The binder covers a patch on an archease domain-containing protein from Bacteria candidate phyla: a helical surface mixing acidic and hydrophobic side chains, with an adjoining strand and loop. The binder is an 81-residue minibinder. All structures and binding outcomes here are computational estimates, and none has been measured.

Target sequence: MSAAGFERFDVAADVGVRAWGRTRAEAFAQAALGVLALAVAPDAVEARERREVRAQGDSPEALLVHWVNECLYVHEIEGFAVRRVEVLACDDALVHGVLEGEEIDPRRHRPAAAVRAATLDRAAVGMRDGCHVVSLLVDV

Starting binder: DEEREAARELAEVFSAAMLQHFPQWKGMSWESIEADVRERAERAIKRIKNPEYREEFRESVEDALEELRELHEEREAAAAQ

Predicted complex (target, then binder):
């Protein structure tokens, strides 16, 4: 298992993403990338532009869900495909990150699942074996 | 017309996203919230090429702002208790 990463999982009819990193910032970045990857494979995307994203929450799980939903907003509403995600600051109430990517091009960015939103149901933020581990379900 | 239907869907998703974001504007002035919504709307509208459909989208943004203003005023009134 790499020092930071993400994986998809299925629970009955739901789709989820589990992500990890050596810091909470890395885990949050991987969570956003993992959810966005369900829609457009990052390897198909060139990092031509940047979008700043900020989110707030009153619990670690709310912060995670809000963060992922702000990233989905940029993808879905602004039409932006994501190559990389970096979290620049992550404290108990605030996440500030950057999405690197480009405008969606239907010819190059093969569409996959439509991802509508992440939800608080079964969202989790914690530690396992010295790594930060997060998970959440998404509505596809 | 597919372009018109796509523009209407964008407006619906945009309005829903603004309502979903509303808790994150806690403690901000209305002027700051309005500015944020308008900046987001101007980025989103670039996906609509037809001028008539852009104008329909802008009308939907004004409707969303009215709803958000009401929610903001209710939150401010409750906080003042």
């Amino acid at each position: 298992m790499s020092a930071a990463g993400f994986e998809r999982f299925d629970v009955a009819a739901d789709v989820g993403v589990r992500a990890w990193g050596r810091t909470r910032a890395e885990a949050f970045a991987q969570a956003a990338l993992g959810v966005l990857a369900l829609a457009v494979a990052p390897d198909a995307v060139e990092a031509r532009e940047r979008r700043e994203v900020r989110a707030q929450g009153d619990s670690p799980e709310a912060l995670l869900v809000h963060w992922v939903n702000e990233c989905l907003y940029v993808h879905e509403i602004e039409g932006f495909a994501v190559r990389r995600v970096e979290v620049l600051a992550c404290d108990d109430a605030l996440v500030h990150g950057v999405l690197e990517g480009e405008e969606i091009d239907p010819r190059r960015h093969r569409p996959a699942a439509a991802v509508r939103a992440a939800t608080l149901d079964r969202a989790a933020v914690g530690m396992r074996d010295g790594c930060h581990v997060v998970s959440l379900l998404v509505d596809v | 017309d597919e372009e018109r239907e796509a523009a209407r869907e964008l407006a619906e998703v945009f309005s829903a996203a603004m309502l979903q974001h509303f808790p994150q504007w806690k403690g901000m002035s209305w002027e700051s919230i309005e500015a944020d919504v308008r900046e987001r709307a101007e980025r989103a509208i670039k996906r609509i090429k037809n001028p008539e459909y852009r104008e329909e989208f802008r009308e939907s943004v004004e409707d969303a702002l009215e709803e958000l203003r009401e929610l903001h005023e209710e939150r401010e009134a409750a906080a003042a208790q």

At the start, the binder's first helix lies along target Ile77, Tyr73 and His66, while its second presents arginines to target Glu70, Glu78 and the backbone of Glu76 and Ile77. Each step mutates the reference, the best binder so far.

## Step 1: position 40

With Arg40Tyr, the modelled interface deteriorates. This second-helix arginine forms a salt bridge with target Glu70 and rests against Tyr73. Tyrosine cannot supply the charge, a plausible reason why the variant finds no reliable pose.

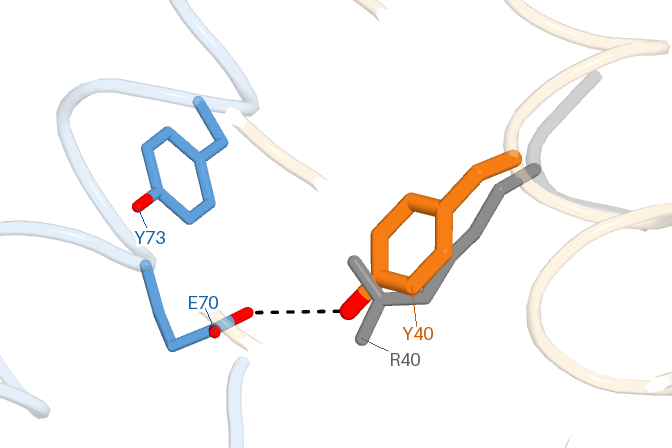
Arg40Tyr near target Glu70 and Tyr73, with the old side chain gray, the new one orange and target residues blue. Only one of the repeated predictions is pictured each time, with dashes for its possible hydrogen bonds; a bond that most other predictions lack is treated as absent in the text.

## Step 2: positions 13, 20, 21 and 24

Val13Arg + Gln20Ala + His21Tyr + Gln24Tyr leaves the ranking about level. Arg13 adds a salt bridge to target Glu76. Tyr21 trades a hydrogen bond to target Glu70 for one to the Asn69 backbone, plus packing, while Tyr24 loses the side-chain bond to the Gln56 backbone. Gains and losses may cancel.

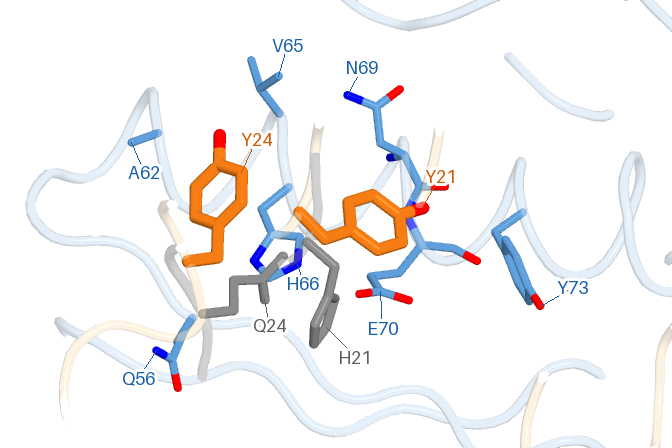
Gln24Tyr and His21Tyr near target Gln56, His66, Asn69, Glu70 and Tyr73.

## Step 3: position 9

Glu9Gln makes no appreciable difference to predicted binding. Neither side chain at this first-helix position keeps a contact with the target, so the charge seems unimportant.

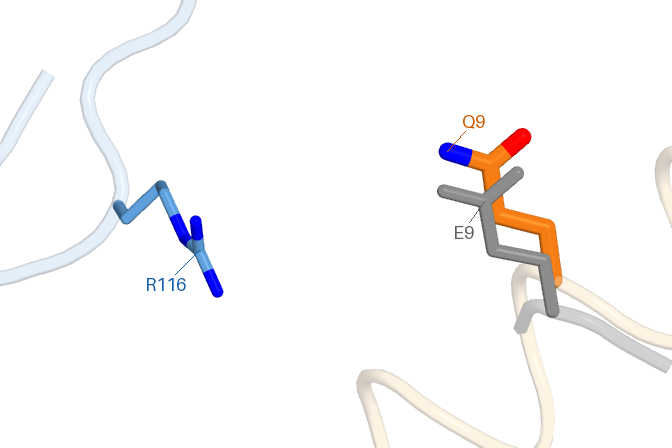
Glu9Gln with target Arg116.

## Step 4: position 13

Val13Lys is predicted to boost binding greatly and becomes the reference. Valine only packs against target Ile77; lysine keeps that contact and reaches Glu76 with a salt bridge. Its hydrocarbon stem and charged tip appear well matched to these neighbors.

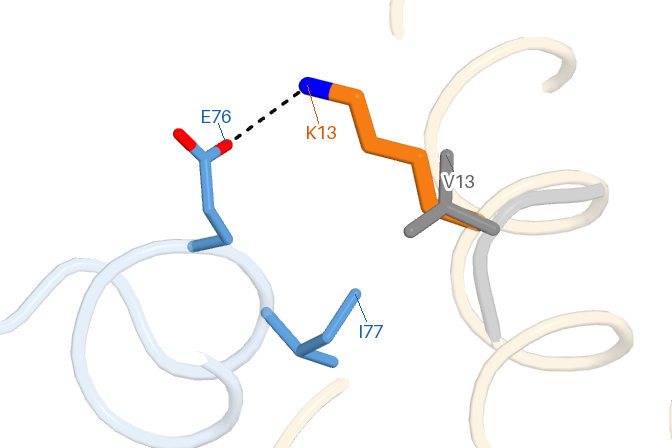
Val13Lys beside target Glu76 and Ile77.

## Step 5: positions 17, 40 and 47

Ala17Lys + Arg40Glu + Arg47Phe ranks far lower, with no dependable pose. A long, charged residue replaces the alanine against target Tyr73, an acid replaces the partner of Glu70, and phenylalanine cannot reproduce Arg47's hydrogen bonds to the target backbone. Any of these could contribute.

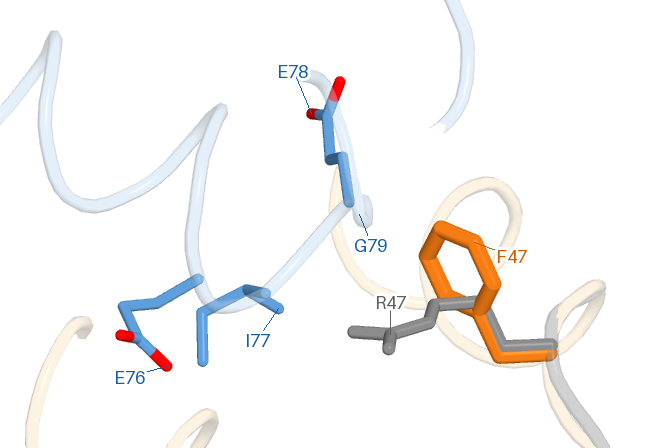
Arg47Phe, laid onto the earlier pose, near target Glu76, Ile77, Glu78 and Gly79.

## Step 6: positions 18, 21, 40 and 43

The calculation strongly disfavors Met18His + His21Glu + Arg40Glu + Arg43Phe, and no pose is trustworthy. Both partners of target Glu70 become acids, which probably repel it. The salt-bridge partner of target Glu78 and the methionine against Tyr73 are also replaced.

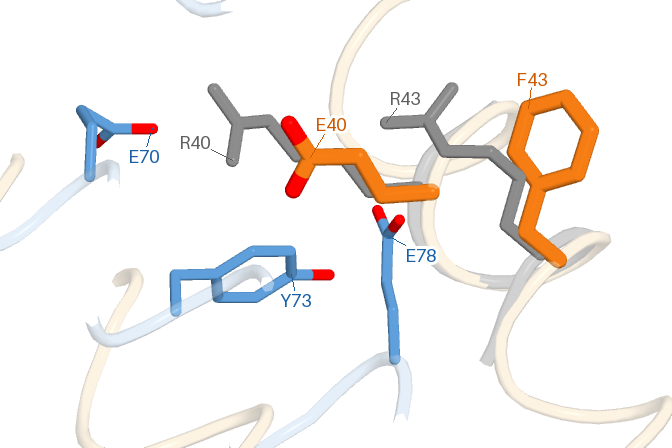
Arg40Glu and Arg43Phe, laid onto the earlier pose, near target Glu70, Tyr73 and Glu78.

## Step 7: positions 10, 43 and 47

Leu10Arg + Arg43Tyr + Arg47Leu is predicted to diminish binding. Arg10 hydrogen-bonds to the backbone of target Ile77 instead of packing on that residue. Tyr43 and Leu47 still touch target Glu78, but the salt bridge and Arg47's backbone bonds disappear, and packing apparently does not compensate.

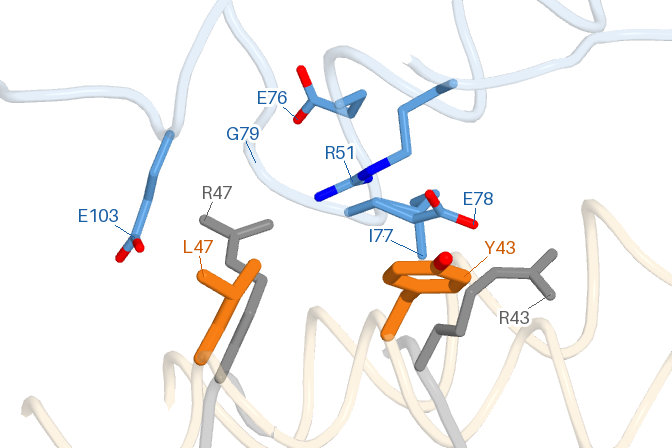
Arg47Leu and Arg43Tyr near target Arg51, Glu76, Ile77, Glu78 and Gly79.

## Step 8: positions 13, 17, 20 and 26

Lys13Arg + Ala17Asn + Gln20Ala + Lys26Arg ranks lower. Arg13 keeps the bridge to target Glu76 but leaves Ile77, which Asn17 now touches. Ala20 loses contact with target Asn69, and binder Gln24 loses its bond to the Gln56 backbone. These losses may outweigh a new salt bridge from loop residue Arg26 to target Asp58.

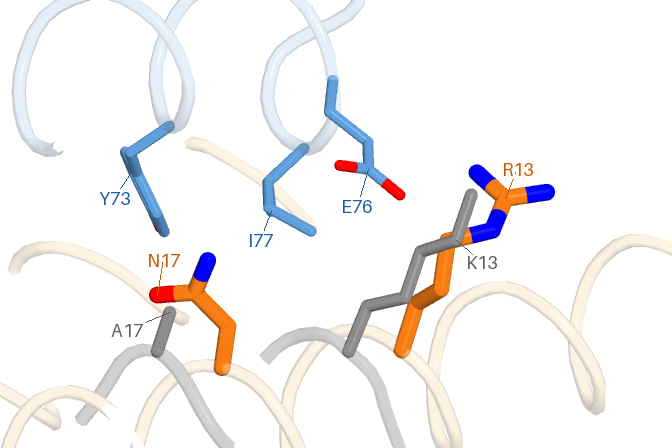
Lys13Arg and Ala17Asn near target Tyr73, Glu76 and Ile77.

## Step 9: positions 13, 14, 20 and 43

The ranking holds roughly steady with Lys13Phe + Phe14Trp + Gln20Met + Arg43Gln. The salt bridges to target Glu76 and Glu78 go. In exchange, Phe13 packs against target Glu76, Ile77 and Arg116, Trp14 hydrogen-bonds to Tyr73, and Met20 reaches Ala117. Broader packing may offset the lost charges.

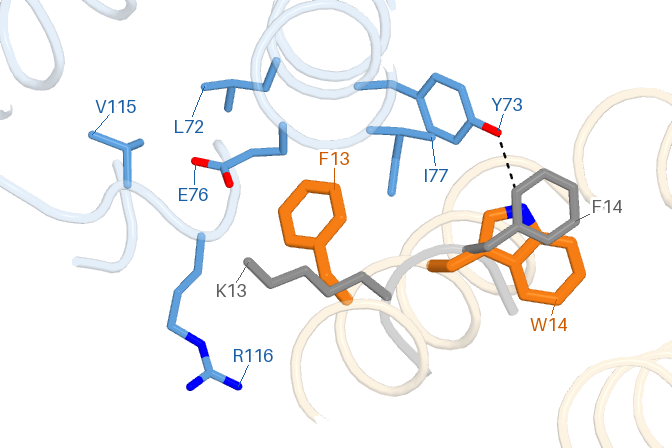
Lys13Phe and Phe14Trp near target Tyr73, Glu76, Ile77 and Arg116.

## Step 10: positions 10, 14 and 40

Leu10Met + Phe14Lys + Arg40Ala leaves predicted binding essentially unchanged, in a shifted pose. Met10 leaves target Ile77 and Ala40 gives up the Glu70 bridge. Lys14, however, packs against Ile77 and hydrogen-bonds to the target backbone at Glu76 and Ile77. This rearrangement may explain how the binder tolerates losing Arg40 here.

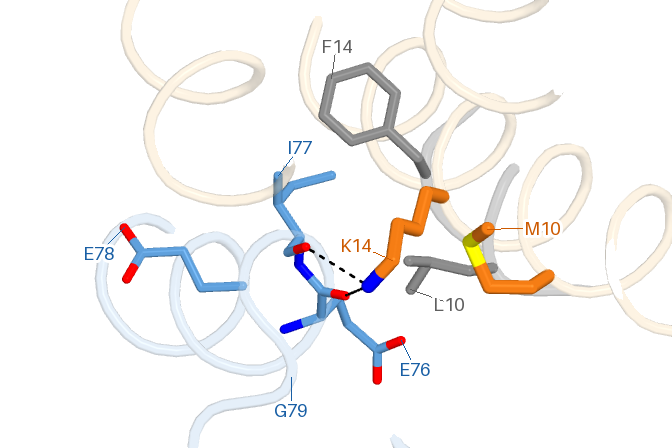
Phe14Lys and Leu10Met near target Glu76, Ile77, Glu78 and Gly79, with the old binder laid onto the new pose.

## Step 11: positions 10, 40 and 47

Under Leu10Arg + Arg40Gly + Arg47Ser, the modelled interface deteriorates sharply. The pose moves and Arg10 bonds to the target backbone at Glu76 and Ile77, but Gly40 only grazes the target and Ser47 loses contact. Binder Lys13 also parts from target Glu76 and Ile77. Glycine may additionally loosen the second helix.

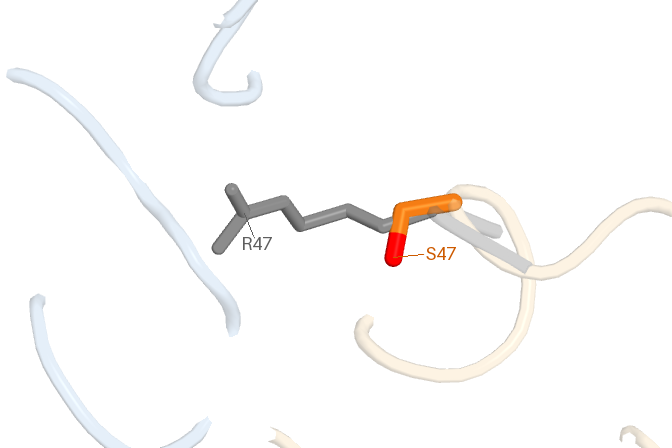
Arg47Ser, with the old binder laid onto the new pose and no target residue near enough to draw.

## Step 12: positions 10, 24, 40 and 43

Leu10Ile + Gln24Asn + Arg40Met + Arg43Thr is heavily disfavored by the calculation, leaving no credible pose. The charges facing target Glu70 and Glu78 are removed together, the side chain against Ile77 changes shape, and asparagine may be too short to reach the Gln56 backbone. Their separate effects are unresolved.

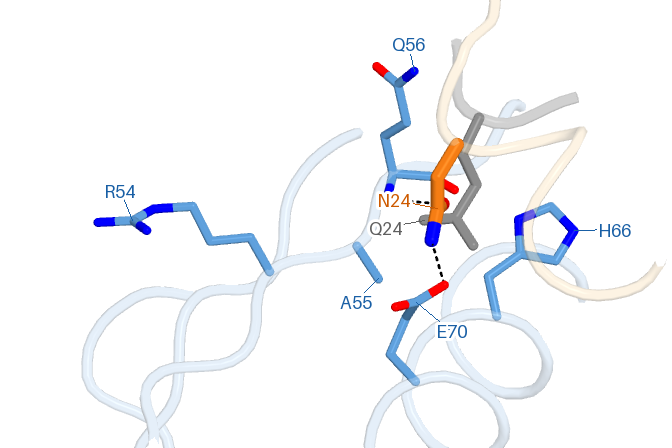
Gln24Asn near target Ala55, Gln56, His66 and Glu70.

## Step 13: positions 15, 20 and 24

With Ser15Leu + Gln20Val + Gln24Met, the modelled interface improves, giving a new reference. Val20 exchanges a hydrogen bond to target Asn69 for packing against Asn69 and Ala117. Met24 keeps target His66 but drops the Gln56 backbone bond, and Leu15 makes no lasting contact. Binder Ala17, His21 and Arg40 gain contacts with target Ile77 or Tyr73, while Lys13 leaves Ile77. Better overall packing is a possible cause.

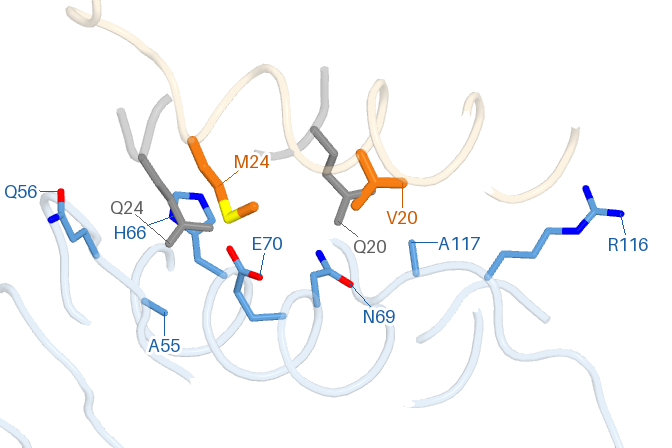
Gln24Met and Gln20Val near target Gln56, His66, Asn69 and Ala117.

## Step 14: positions 13, 24 and 40

Lys13Arg + Met24Ala + Arg40Gln ranks much lower and yields no reliable pose. Arginine can pair with target Glu76, as earlier steps show. Likelier liabilities are the shortened side chain facing target His66 and the missing charge opposite Glu70.

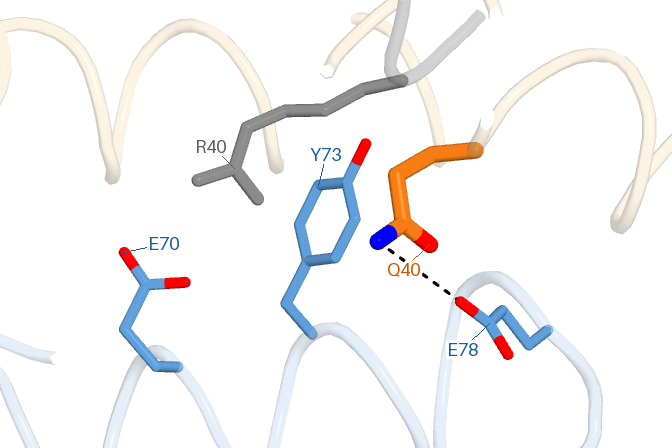
Arg40Gln near target Glu70, Tyr73 and Glu78.

## Step 15: position 47

Arg47Met alone is predicted to diminish binding. Methionine still lies against target Glu78, but loses Gly79 and the hydrogen bonds to the Glu76 and Ile77 backbone. Carbonyls at this helix end probably need a donor, which methionine's side chain lacks.

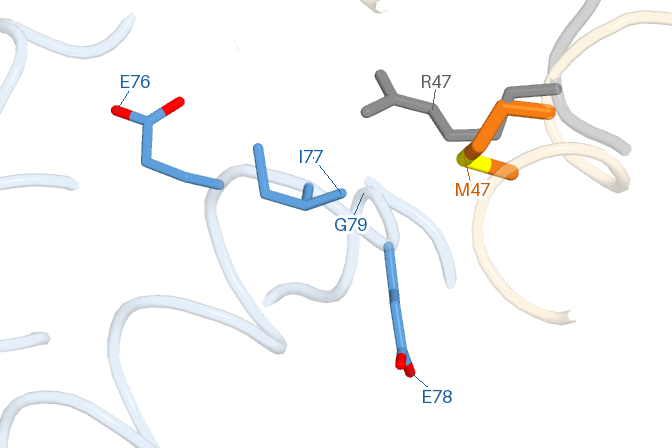
Arg47Met beside target Glu76, Ile77, Glu78 and Gly79.

## Step 16: position 10

Leu10Ala ranks far below the reference. Leucine packs against target Ile77, and alanine does not reach it. This hydrophobic contact appears important in the present pose, although the shifted pose of step 10 manages without it.

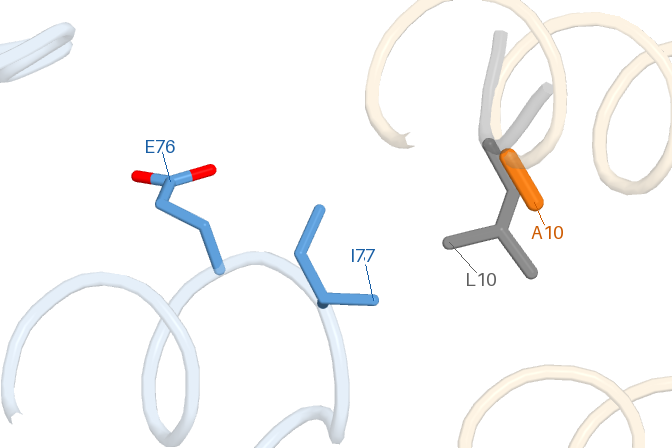
Leu10Ala near target Glu76 and Ile77.

## Step 17: positions 12, 15, 20 and 24

Glu12Arg + Leu15Ser + Val20Leu + Met24Gln is favored by the calculation and becomes the reference. The restored Gln24 hydrogen-bonds to target Gln56 and Glu70 while packing against Ala55 and His66. Leu20 stays on target Asn69 but leaves Ala117, and neither Arg12 nor Ser15 holds a contact. The contacts gained by Ala17, His21 and Arg40 in step 13 lapse. Glutamine's bonds may drive the gain, though no variant isolates them.

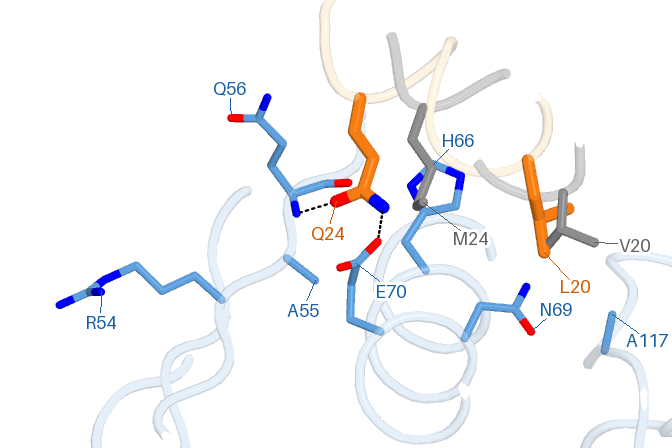
Met24Gln and Val20Leu near target Ala55, Gln56, His66, Asn69, Glu70 and Ala117.

## What this target wants

The best design overall comes from step 17. It carries Glu12Arg + Val13Lys + Gln20Leu relative to the start, ranks far higher, and has a confidently predicted interface.

Final binder: DEEREAARELARKFSAAMLLHFPQWKGMSWESIEADVRERAERAIKRIKNPEYREEFRESVEDALEELRELHEEREAAAAQ

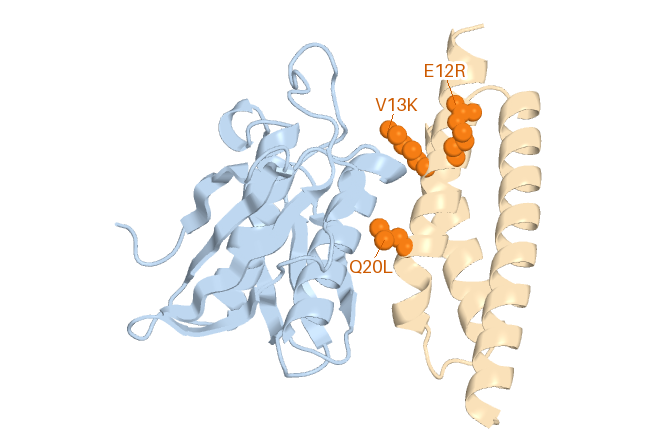
The final complex, with the target pale blue, the binder pale orange and side chains that differ from the start as orange spheres.

The predictions favor a hydrophobic first-helix face bordered by positive charge. Single mutations give the clearest evidence: Leu10 against target Ile77, Lys13 pairing with Glu76, Arg40 pairing with Glu70, and Arg47 donating hydrogen bonds to the Glu76 and Ile77 backbone.

With less direct support, they favor keeping binder Phe14, Ala17 and Met18 around target Tyr73, His21 bonded to Glu70, and Arg43 opposite Glu78. Both later improvements place a hydrophobic residue at binder position 20, against target Asn69. Position 24 suits a side chain that reaches target His66, with glutamine also bonding to the Gln56 strand.

The calculations argue against acids facing target Glu70, shrinking binder Leu10, and removing the second helix's arginines. Variants that tolerate losing Arg40 or Arg43 make new contacts elsewhere, and they only draw level with their reference.